Biochemist: The target is uL23, a protein of the large ribosomal subunit, here from Pseudomonadota. The site poses a split problem: greasy surface at Phe8, Phe50 and Leu98 lies beside basic Lys12, Arg13, Arg76 and Lys79, with acidic Asp9 and Asp93 at the edges. One antibody Fv must satisfy all of it. Residues are numbered sequentially along each chain.

Target uL23: MTVKPEHFDLIKRPIITEKATMVGEANAVVFQVAMDATKPQIKEAVEAVFGVKVKAVNTTITKGKVKKFRGRIGERSDKKKAYVTLEEGNSIDVASGL
Starting Fv, H: and L: chains: VH: EVQLVESGGGLIQPGGSLRLSCAASGLTFSRYYFSWVRQAPGKGLEWVSVITQRGSPSYADSVKGRFTISRDNSKNTLYLQMNSLRAEDTAVYYCARGGFFFSSWGQGTLVTVSS VL: DIQMTQSPSSLSASVGDRVTITCQASQDDSDYLNWYQQKPGKAPKLLIYDIDKLQTGVPSRFSGSGSGTDFTFTISSLQPEDIATYYCQQGGGYRWTFGQGTRLEIK

This is the structural model for those sequences.
Amino acid sequence: MTVKPEHFDLIKRPIITEKATMVGEANAVVFQVAMDATKPQIKEAVEAVFGVKVKAVNTTITKGKVKKFRGRIGERSDKKKAYVTLEEGNSIDVASGL
Amino acid sequence: EVQLVESGGGLIQPGGSLRLSCAASGLTFSRYYFSWVRQAPGKGLEWVSVITQRGSPSYADSVKGRFTISRDNSKNTLYLQMNSLRAEDTAVYYCARGGFFFSSWGQGTLVTVSS
Amino acid sequence: DIQMTQSPSSLSASVGDRVTITCQASQDDSDYLNWYQQKPGKAPKLLIYDIDKLQTGVPSRFSGSGSGTDFTFTISSLQPEDIATYYCQQGGGYRWTFGQGTRLEIK
């Protein structure tokens, strides 16, 4: 799979949380992805960037909130997460630091 | 203990080429992203390039088309081929483990681009 | 690209003081912000990743917080060995950027 610039634009960061750790036990990894990314695009990007085979992609959206932080208004955008299940024999080690 | 050791820096004229190397030990090299981060004398840090575990590269706009990052997993070595060097490329070049965050750093190698 | 603005550019404080450095992102993208310490003549050292997670071996007097575009780095009780320049780094996407740095000195 040839890596394209748009593949890097889709993957924002790995997510390392208690929930993401539980997903790792099911041979899955969690990423924040671009808000406009589709499941097929996420699959293609992850396969290209990491050289793995993806079995399934599930996405969720976390709503942003306005918060006051140190005397200024902090704005949070909506964030999209992708739960990427890998085919057997494939892995991505996000917990050890990419 | 993770160790990253850069080499290949030096003085070069504008338009010239240099190849930097980073020898890694104390880790399973093939499992990680590796990056180059540079620091011009007296200035802050600037990310230059990253390479994934499978050899997929990404570059800062300031070096795209001129620099090529590569890795040799059998030698535990990261490379940066720098072509068409300019005065603004003068910096200490650090090898770092990672992308998104940089968890281990080498000591740096100085590249000076001057007439 | 996301610009990172640190405040202040430099500061002096006494041993034992609480020190606060702030970092502001030009836009809210990923909430993935890291902090580094660089002593003169040395490579940077990762202190905090993912806003508030302490890197292994880093003393607990260092901490981070924040969200959205506004992030804070704190040293709860300044020690003499904390003389350094501190950098924040936006870690989202594949176009990583650093703040300009904050030089910390002991009075």
């Amino acid at each position: 799979m040839t890596v394209k610039p748009e593949h890097f634009d889709l993957i924002k960061r790995p997510i390392i949380t208690e929930k993401a750790t539980m997903v790792g036990e099911a041979n899955a990894v969690v990423f924040q992805v671009a808000m406009d990314a589709t499941k097929p695009q996420i699959k293609e990007a992850v396969e290209a960037v990491f050289g793995v085979k993806v079995k399934a992609v599930n996405t969720t959206i976390t709503k942003g909130k306005v918060k006051k932080f140190r005397g200024r208004i902090g704005e949070r955008s909506d964030k999209k997460k992708a739960y990427v299940t890998l085919e057997e024999g494939n892995s991505i080690d996000v917990a050890s630091g990419l | 203990e993770v160790q990253l050791v850069e080499s290949g820096g030096g003085l070069i004229q504008p338009g010239g080429s240099l190849r930097l190397s980073c020898a890694a030990s104390g880790l399973t090299f093939s499992r990680y992203y590796f990056s180059w981060v540079r620091q011009a004398p007296g200035k802050g840090l600037e990310w230059v390039s990253v390479i994934t575990q499978r050899g997929s590269p990404s570059y800062a706009d300031s070096v795209k088309g001129r620099f090529t990052i590569s890795r040799d997993n059998s030698k535990n070595t990261l490379y940066l081929q720098m072509n068409s060097l300019r005065a603004e490329d003068t910096a200490v070049y650090y090898c770092a483990r990672g992308g998104f965050f940089f968890s281990s750093w080498g000591q740096g190698t100085l590249v000076t681009v001057s007439s | 690209d996301i610009q990172m603005t640190q405040s202040p550019s430099s500061l002096s404080a006494s041993v034992g003081d609480r020190v606060t450095i702030t970092c502001q992102a030009s836009q809210d993208d990923s909430d993935y912000l890291n902090w580094y310490q660089q002593k003169p003549g040395k490579a940077p050292k990762l202190l905090i990743y993912d806003i508030d997670k302490l890197q292994t071996g880093v003393p607990s007097r260092f901490s981070g917080s924040g969200s959205g575009t506004d992030f804070t780095f704190t040293i709860s009780s300044l020690q003499p060995e904390d003389i350094a320049t501190y950098y924040c780094q936006q870690g989202g996407g594949y176009r990583w950027t650093f703040g300009q740095g904050t030089r910390l000195e002991i009075k």

Structural biologist: Initially, H: mostly covers the greasy part, while acidic L: loops face the basic part. The structures and every effect on binding are computed, from a structure prediction model's scoring of the interface; none is measured.

Biochemist: Take H:p.Gly99Leu in CDR-H3 with L:p.Asp29Glu in CDR-L1. H:Gly99 shares a backbone hydrogen bond with uL23 Leu98; L:Asp29 packs on and salt-bridges uL23 Lys12, and its backbone bonds to Gln32. Does this pair weaken binding?

Structural biologist: Yes, it is predicted to. H:Leu99 packs on uL23 Phe8 and Leu98, its backbone bond moving to Gly97. L:Glu29 keeps only the salt bridge. The longer acid perhaps fits less well there, though the pair can't be separated. The start remains the best design so far.

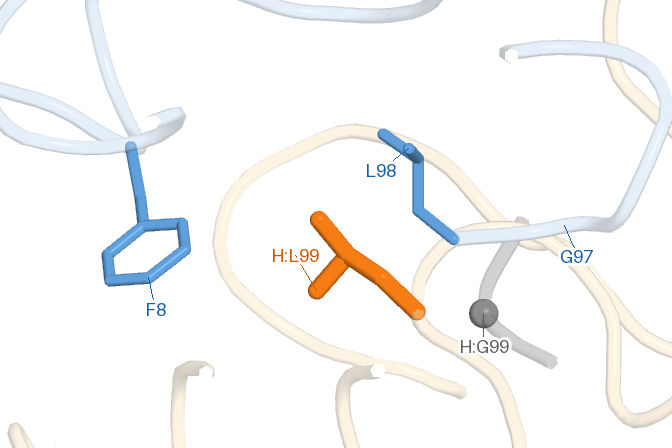
Close-up of H:p.Gly99Leu, old side chain gray, new one orange, with uL23 Phe8, Gly97 and Leu98 in blue. Throughout, dashed lines are the polar contacts of just the one model drawn; the description keeps to bonds found in a majority of the models.

Biochemist: Next, H:p.Phe101Ala in CDR-H3 and L:p.Leu33Arg in CDR-L1. H:Phe101 packs on uL23 Gly97; L:Leu33 has no steady target contact. Is recognition of the target compromised?

Structural biologist: Yes, severely, by prediction. The model can't place this mutant reliably, so there are no new contacts to read. Losing the aromatic ring at H:101 may contribute, but the arginine could matter as much. The start stands.

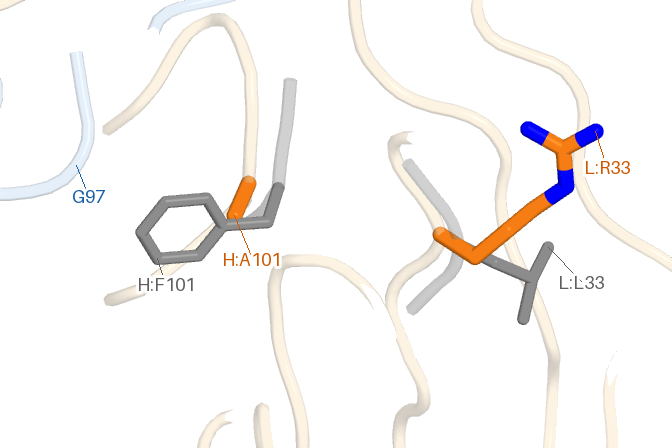
Close-up of H:p.Phe101Ala and L:p.Leu33Arg, with uL23 Gly97.

Biochemist: Now one substitution alone: H:p.Gln53Asn in CDR-H2. H:Gln53 only grazes uL23 Phe50 and Leu98. Stronger or weaker?

Structural biologist: Stronger, the model predicts. H:Asn53 packs on uL23 Ser96, and H:Tyr33 moves its packing from Phe50 and Leu98 to Ser96, adding a backbone bond there. The shorter amide probably suits this small polar residue better. This mutant becomes the best design so far.

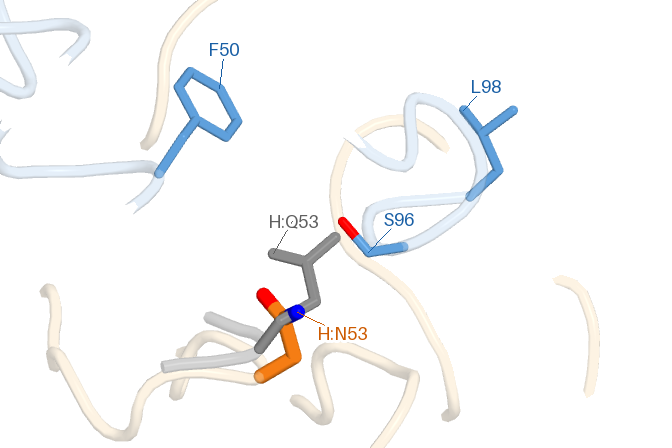
Close-up of H:p.Gln53Asn, with uL23 Phe50, Ser96 and Leu98.

Biochemist: On that background, combine H:p.Arg31Phe in CDR-H1, H:p.Asn53Gln in CDR-H2, and H:p.Phe100Tyr with H:p.Phe101Arg in CDR-H3. H:Arg31 salt-bridges uL23 Asp93, H:Asn53 packs on Ser96, H:Phe100 covers Pro14, Gly97 and Leu98, and H:Phe101 packs on Leu98. How does the mutant stack up against the best design so far?

Structural biologist: Far behind it, by prediction. H:Phe31 packs on uL23 Asp93, Ala95 and Ser96 but has no charge to pair with Asp93. H:Gln53 merely grazes Ser96. H:Tyr100 keeps its contacts and adds Arg13; H:Arg101 still touches Leu98, though a charge is probably a poor partner for leucine. No single substitution can be blamed, and none is kept.

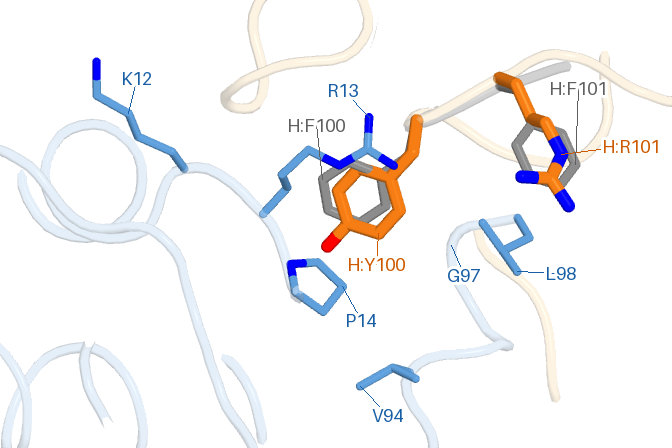
Close-up of H:p.Phe100Tyr and H:p.Phe101Arg, with uL23 Lys12, Arg13, Pro14, Val94, Gly97 and Leu98.

Biochemist: From the same best design, try H:p.Arg31Trp, H:p.Asn53Gln, H:p.Pro57Ala in CDR-H2 and H:p.Phe101Arg. The old contacts at 31, 53 and 101 are as before; H:Pro57 just brushes uL23 Phe8. Does the set weaken binding?

Structural biologist: Yes, and the predicted loss is large. H:Trp31 makes a backbone bond to uL23 Ser96 but no salt bridge, H:Gln53 hydrogen-bonds Ser96, and H:Ala57 still only brushes Phe8. H:Arg101 packs on Leu98 but lies near Arg13, where like charges should repel. That is a plausible part of the cost, not an isolated one. The set is dropped.

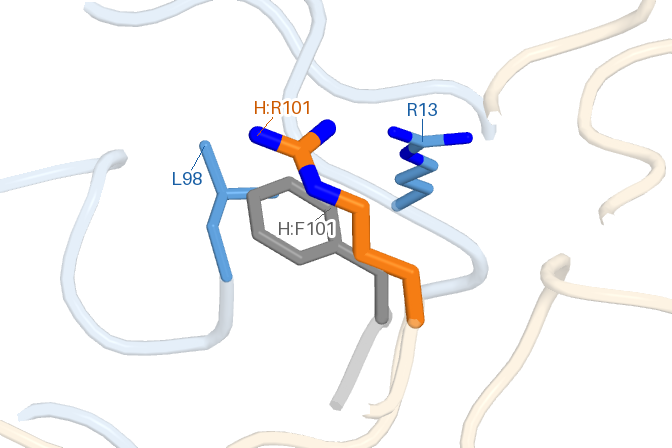
Close-up of H:p.Phe101Arg, with uL23 Arg13 and Leu98.

Biochemist: Then H:p.Arg54Ile in CDR-H2, H:p.Phe100Trp in CDR-H3, L:p.Tyr32Trp in CDR-L1 and L:p.Tyr94Phe in CDR-L3. H:Arg54 packs on uL23 Phe50 and Gly51, H:Phe100 on Pro14, Gly97 and Leu98, L:Tyr32 on Arg13, and L:Tyr94 on Phe8 and Ile11. Do these compromise recognition?

Structural biologist: No, recognition is predicted to improve. H:Ile54 packs on uL23 Phe50, and H:Trp100 on Pro14 and Gly97. L:Trp32 reaches Pro14 and Leu98 as well as Arg13, and L:Phe94 adds Val49. Less polar side chains probably suit this greasy surface, but the four share the credit. All are carried forward in the new best design so far.

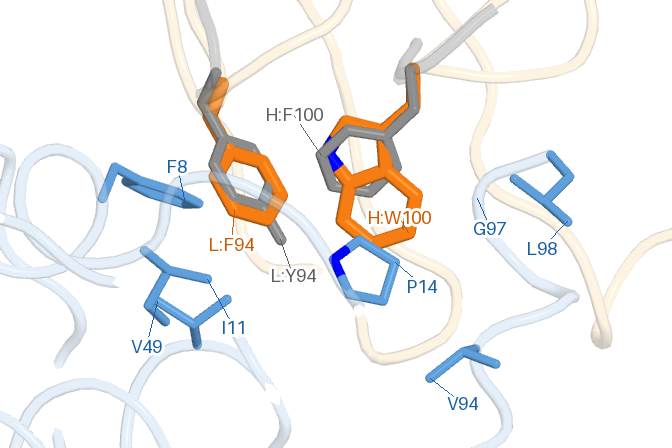
Close-up of H:p.Phe100Trp and L:p.Tyr94Phe, with uL23 Phe8, Ile11, Pro14, Val49, Val94, Gly97 and Leu98.

Biochemist: Next come H:p.Tyr32Leu in CDR-H1, H:p.Gly98Ala in CDR-H3, L:p.Ser30Leu in CDR-L1 and L:p.Phe94Leu. H:Tyr32 packs on uL23 Ser96, H:Gly98 skims Gly97 and Leu98, L:Ser30 packs on Arg13 and bonds to it through its backbone, and L:Phe94 covers Phe8, Ile11 and Val49. Pick the word for this mutant's binding: stronger or weaker?

Structural biologist: Weaker, by a wide predicted margin. The modelled placement is too uncertain to give contacts. Two aromatic rings are gone, which may matter, but the cause stays open. The previous best holds.

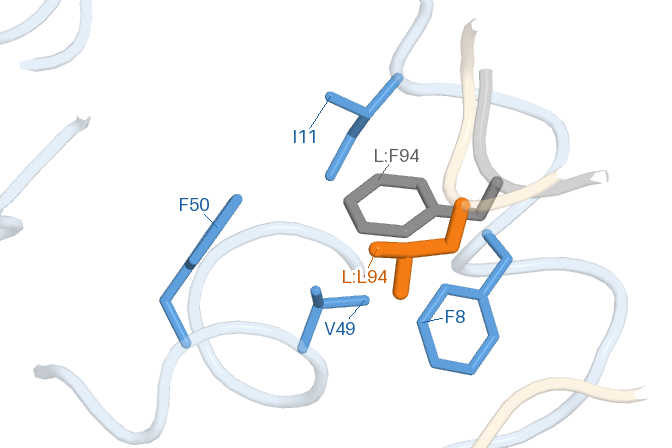
Close-up of L:p.Phe94Leu, the variant laid onto the earlier design's pose, with uL23 Phe8, Ile11, Val49 and Phe50.

Biochemist: What about H:p.Ser56Thr in CDR-H2, H:p.Arg97Gly in CDR-H3, L:p.Ser30Thr and L:p.Phe94Tyr? The side chains of H:Ser56 and H:Arg97 hydrogen-bond the backbones of uL23 Val49 and Leu98; the L: contacts are those just described. Where does it stand against the best design so far?

Structural biologist: Far behind, the model predicts. H:Thr56 packs on uL23 Val3 and Phe8 but loses the hydrogen bond, and H:Gly97 touches nothing steadily. L:Thr30 packs on Lys12, Arg13 and Gln32, while L:Tyr94 keeps only Phe8. Glycine has no side chain to replace arginine's bond, a likely contributor among four. Nothing is adopted.

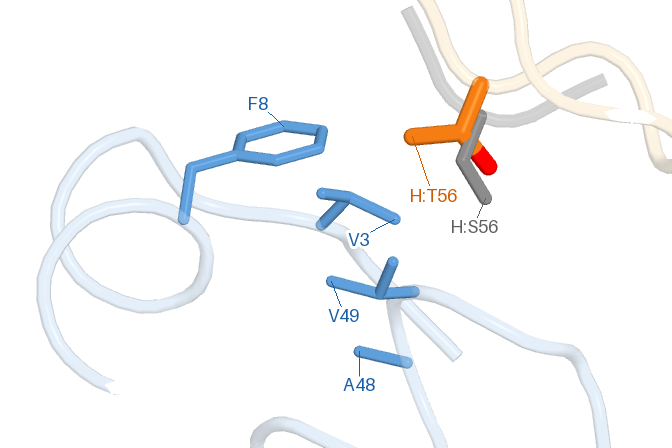
Close-up of H:p.Ser56Thr, with uL23 Val3, Phe8, Ala48 and Val49.

Biochemist: Consider H:p.Phe101Ser with three CDR-L1 substitutions: L:p.Asp28Leu, L:p.Asp29Glu and L:p.Trp32Glu. H:Phe101 packs on uL23 Leu98. L:Asp28 salt-bridges Arg76 and Lys79, L:Asp29 pairs with Lys12, and L:Trp32 covers Arg13, Pro14 and Leu98. Is binding weakened?

Structural biologist: Yes, heavily, by prediction. H:Ser101 barely meets uL23 Leu98, and L:Leu28 packs on Ser77 without either salt bridge. L:Glu29 keeps Lys12 but not its backbone bond to Gln32, and L:Glu32 keeps only Arg13. Lost charge pairing and lost aromatic surface both fit the result. The best design so far is unchanged.

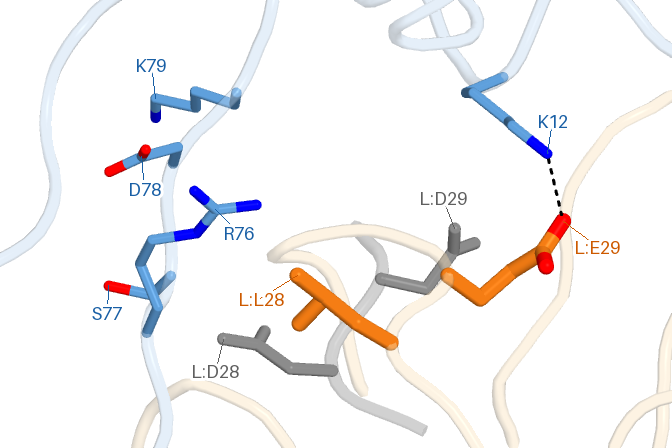
Close-up of L:p.Asp28Leu and L:p.Asp29Glu, with uL23 Lys12, Arg76, Ser77, Asp78 and Lys79.

Biochemist: Then H:p.Tyr32Lys, H:p.Gly98Met, L:p.Asp31Leu in CDR-L1 and L:p.Phe94Leu. H:Tyr32 packs on uL23 Ser96, H:Gly98 skims Gly97 and Leu98, L:Asp31 salt-bridges Arg76, and L:Phe94 covers Phe8, Ile11 and Val49. Is recognition compromised?

Structural biologist: Yes, badly, in the prediction. Again the modelled pose is too unsure to supply contacts. Leucine can't replace the charge of L:Asp31, which may be part of it; the rest is unresolved. The mutant is set aside.

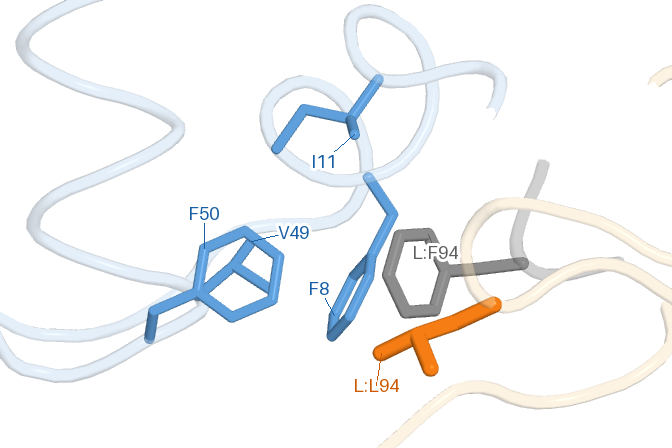
Close-up of L:p.Phe94Leu, the variant laid onto the earlier design's pose, with uL23 Phe8, Ile11, Val49 and Phe50.

Biochemist: A single substitution in CDR-H3: H:p.Gly99Pro. H:Gly99 now shares a backbone bond with uL23 Gly97. Stronger or weaker?

Structural biologist: Much weaker, by prediction, and here the effect belongs to one residue. H:Pro99 has no steady contact, the whole pose shifts, and H:Tyr33 loses uL23 Ser96. Proline's rigid ring probably prevents the loop from keeping its backbone pairing. Glycine stays.

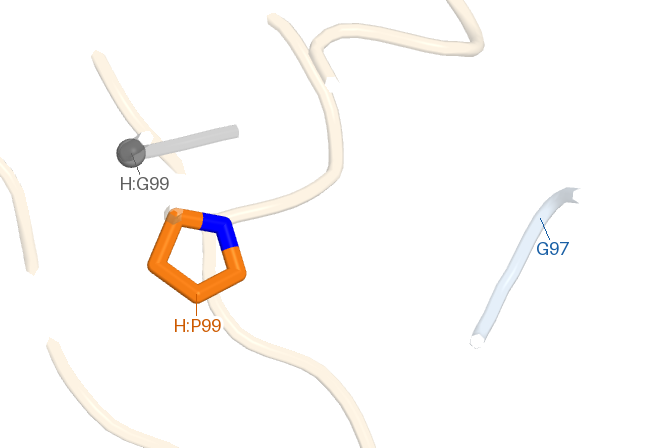
Close-up of H:p.Gly99Pro, with uL23 Gly97.

Biochemist: On the light chain, L:p.Asp29Thr in CDR-L1 and L:p.Asp50Gly in CDR-L2. These aspartates salt-bridge uL23 Lys12 and Arg13. How does the mutant compare with the best design so far?

Structural biologist: It is predicted to fall far behind. Neither L:Thr29 nor L:Gly50 keeps a steady contact. Removing two negative charges facing two positive ones is the likely reason, though their shares are unknown. Both aspartates remain.

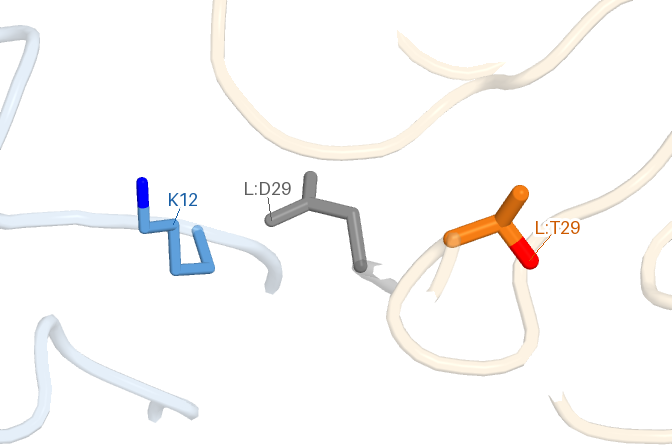
Close-up of L:p.Asp29Thr, with uL23 Lys12.

Biochemist: Next, H:p.Ser56Asn in CDR-H2 and H:p.Ser103Asp in CDR-H3. H:Ser56 hydrogen-bonds the backbone of uL23 Val49; H:Ser103 barely meets Leu98. Does this weaken binding?

Structural biologist: Yes, it is predicted to. Yet H:Asn56 packs on uL23 Val3 and bonds to the backbones of both Ala48 and Val49, while H:Asp103 only grazes Ser96. Local contacts don't explain the loss; H:Tyr33 leaving Ser96 is a possible clue. The serines are retained.

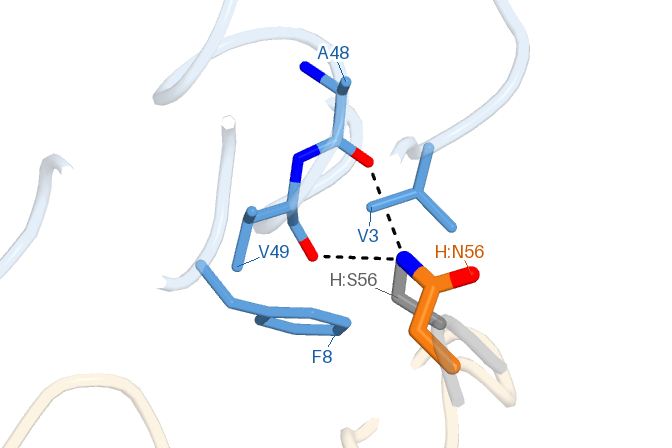
Close-up of H:p.Ser56Asn, with uL23 Val3, Phe8, Ala48 and Val49.

Biochemist: And H:p.Ser103Thr with L:p.Asp31Thr? H:Ser103 barely meets uL23 Leu98, and L:Asp31 salt-bridges Arg76. Is recognition compromised?

Structural biologist: Yes, by prediction. H:Thr103 still barely meets uL23 Leu98. L:Thr31 packs on Lys12 instead, and uncharged threonine can't pair with Arg76, probably the larger change. Neither substitution is kept.

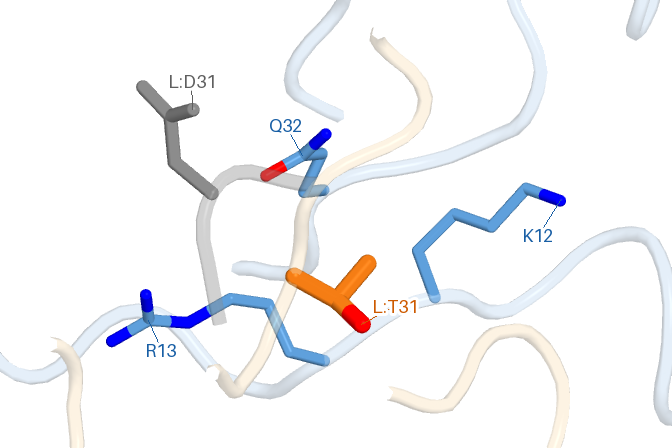
Close-up of L:p.Asp31Thr, the old binder laid onto the new pose, with uL23 Lys12, Arg13 and Gln32.

Biochemist: Now H:p.Arg31Lys in CDR-H1 and H:p.Ser58Tyr in CDR-H2. H:Arg31 salt-bridges uL23 Asp93 and makes a backbone bond to Ser96; H:Ser58 packs on Phe8. Stronger or weaker?

Structural biologist: Stronger, the model predicts. H:Lys31 keeps the backbone bond but not the salt bridge. H:Tyr58 packs on uL23 Pro5 and Phe8 and hydrogen-bonds Asp9. A large aromatic side chain with a hydroxyl suits that mixed corner, so it may drive the gain, though the two came together. Both enter the best design so far.

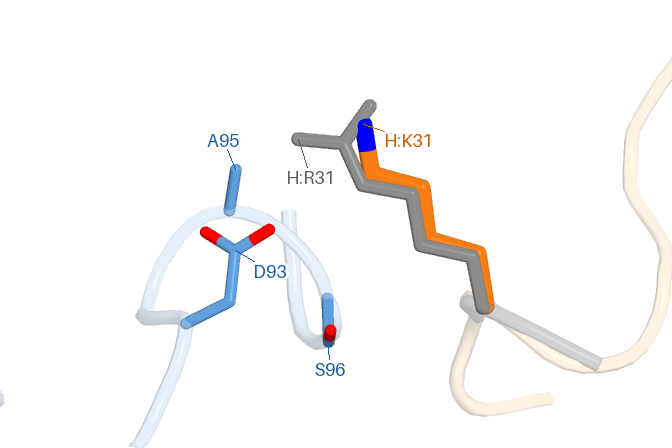
Close-up of H:p.Arg31Lys, with uL23 Asp93, Ala95 and Ser96.

Biochemist: On that design, H:p.Tyr32Trp, H:p.Ile54Glu, H:p.Phe101Tyr and L:p.Phe94Leu. H:Tyr32 packs on uL23 Ser96, H:Ile54 on Phe50 and Gly51, H:Phe101 on Leu98, and L:Phe94 on Phe8 and Ile11. How does it stack up?

Structural biologist: Far behind, by prediction. H:Trp32 and H:Tyr101 keep their contacts, but H:Glu54 loses uL23 Gly51 and L:Leu94 loses Ile11. A negative charge against Phe50 is a likely penalty, not an isolated one. The four are rejected.

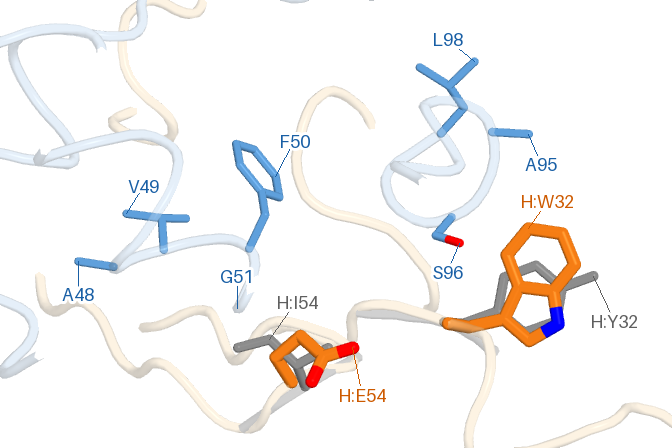
Close-up of H:p.Ile54Glu and H:p.Tyr32Trp, with uL23 Ala48, Val49, Phe50, Gly51, Ala95, Ser96 and Leu98.

Biochemist: So which design finishes as the overall best?

Structural biologist: The one carrying H:p.Arg31Lys, H:p.Gln53Asn, H:p.Arg54Ile, H:p.Ser58Tyr, H:p.Phe100Trp, L:p.Tyr32Trp and L:p.Tyr94Phe. It is predicted to bind far better than the start; whether it binds in reality is unknown.

Final Fv, H: and L: chains: VH: EVQLVESGGGLIQPGGSLRLSCAASGLTFSKYYFSWVRQAPGKGLEWVSVITNIGSPYYADSVKGRFTISRDNSKNTLYLQMNSLRAEDTAVYYCARGGWFFSSWGQGTLVTVSS VL: DIQMTQSPSSLSASVGDRVTITCQASQDDSDWLNWYQQKPGKAPKLLIYDIDKLQTGVPSRFSGSGSGTDFTFTISSLQPEDIATYYCQQGGGFRWTFGQGTRLEIK

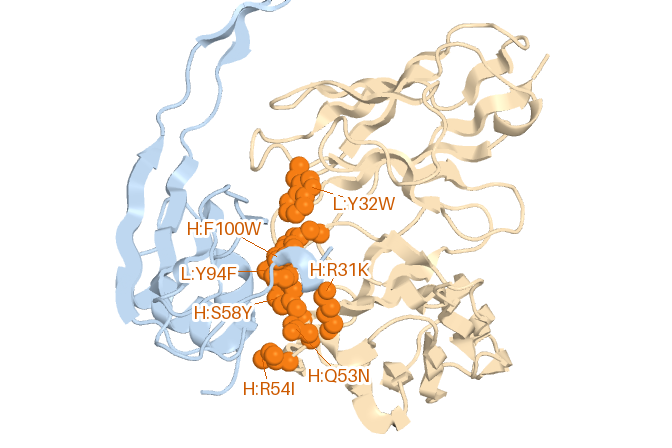
The whole final complex, uL23 pale blue and binder pale orange, with side chains that differ from the start as orange spheres.

Biochemist: What, then, does this target want from a binder?

Structural biologist: The predictions favor two kinds of surface. Against uL23 Phe8, Pro14, Phe50 and Leu98, they favor greasy or aromatic side chains: H:Ile54, H:Trp100, H:Phe101, L:Trp32 and L:Phe94, with H:Tyr58 reaching Asp9. Against the basic residues, they favor aspartates at L:28, L:29, L:31 and L:50. Even glutamate at L:29 appears only in losing mutants.

Biochemist: And the small positions?

Structural biologist: H:Asn53 beside uL23 Ser96 and glycine at H:99 have the clearest support, since each was tested alone. Keeping H:Ser56 and H:Arg97 is also favored, less certainly. What to avoid is proline at H:99 and, with the doubt that grouped substitutions leave, charge or lost bulk at H:101, acid at H:54, leucine at L:94, and uncharged replacements for the light-chain aspartates.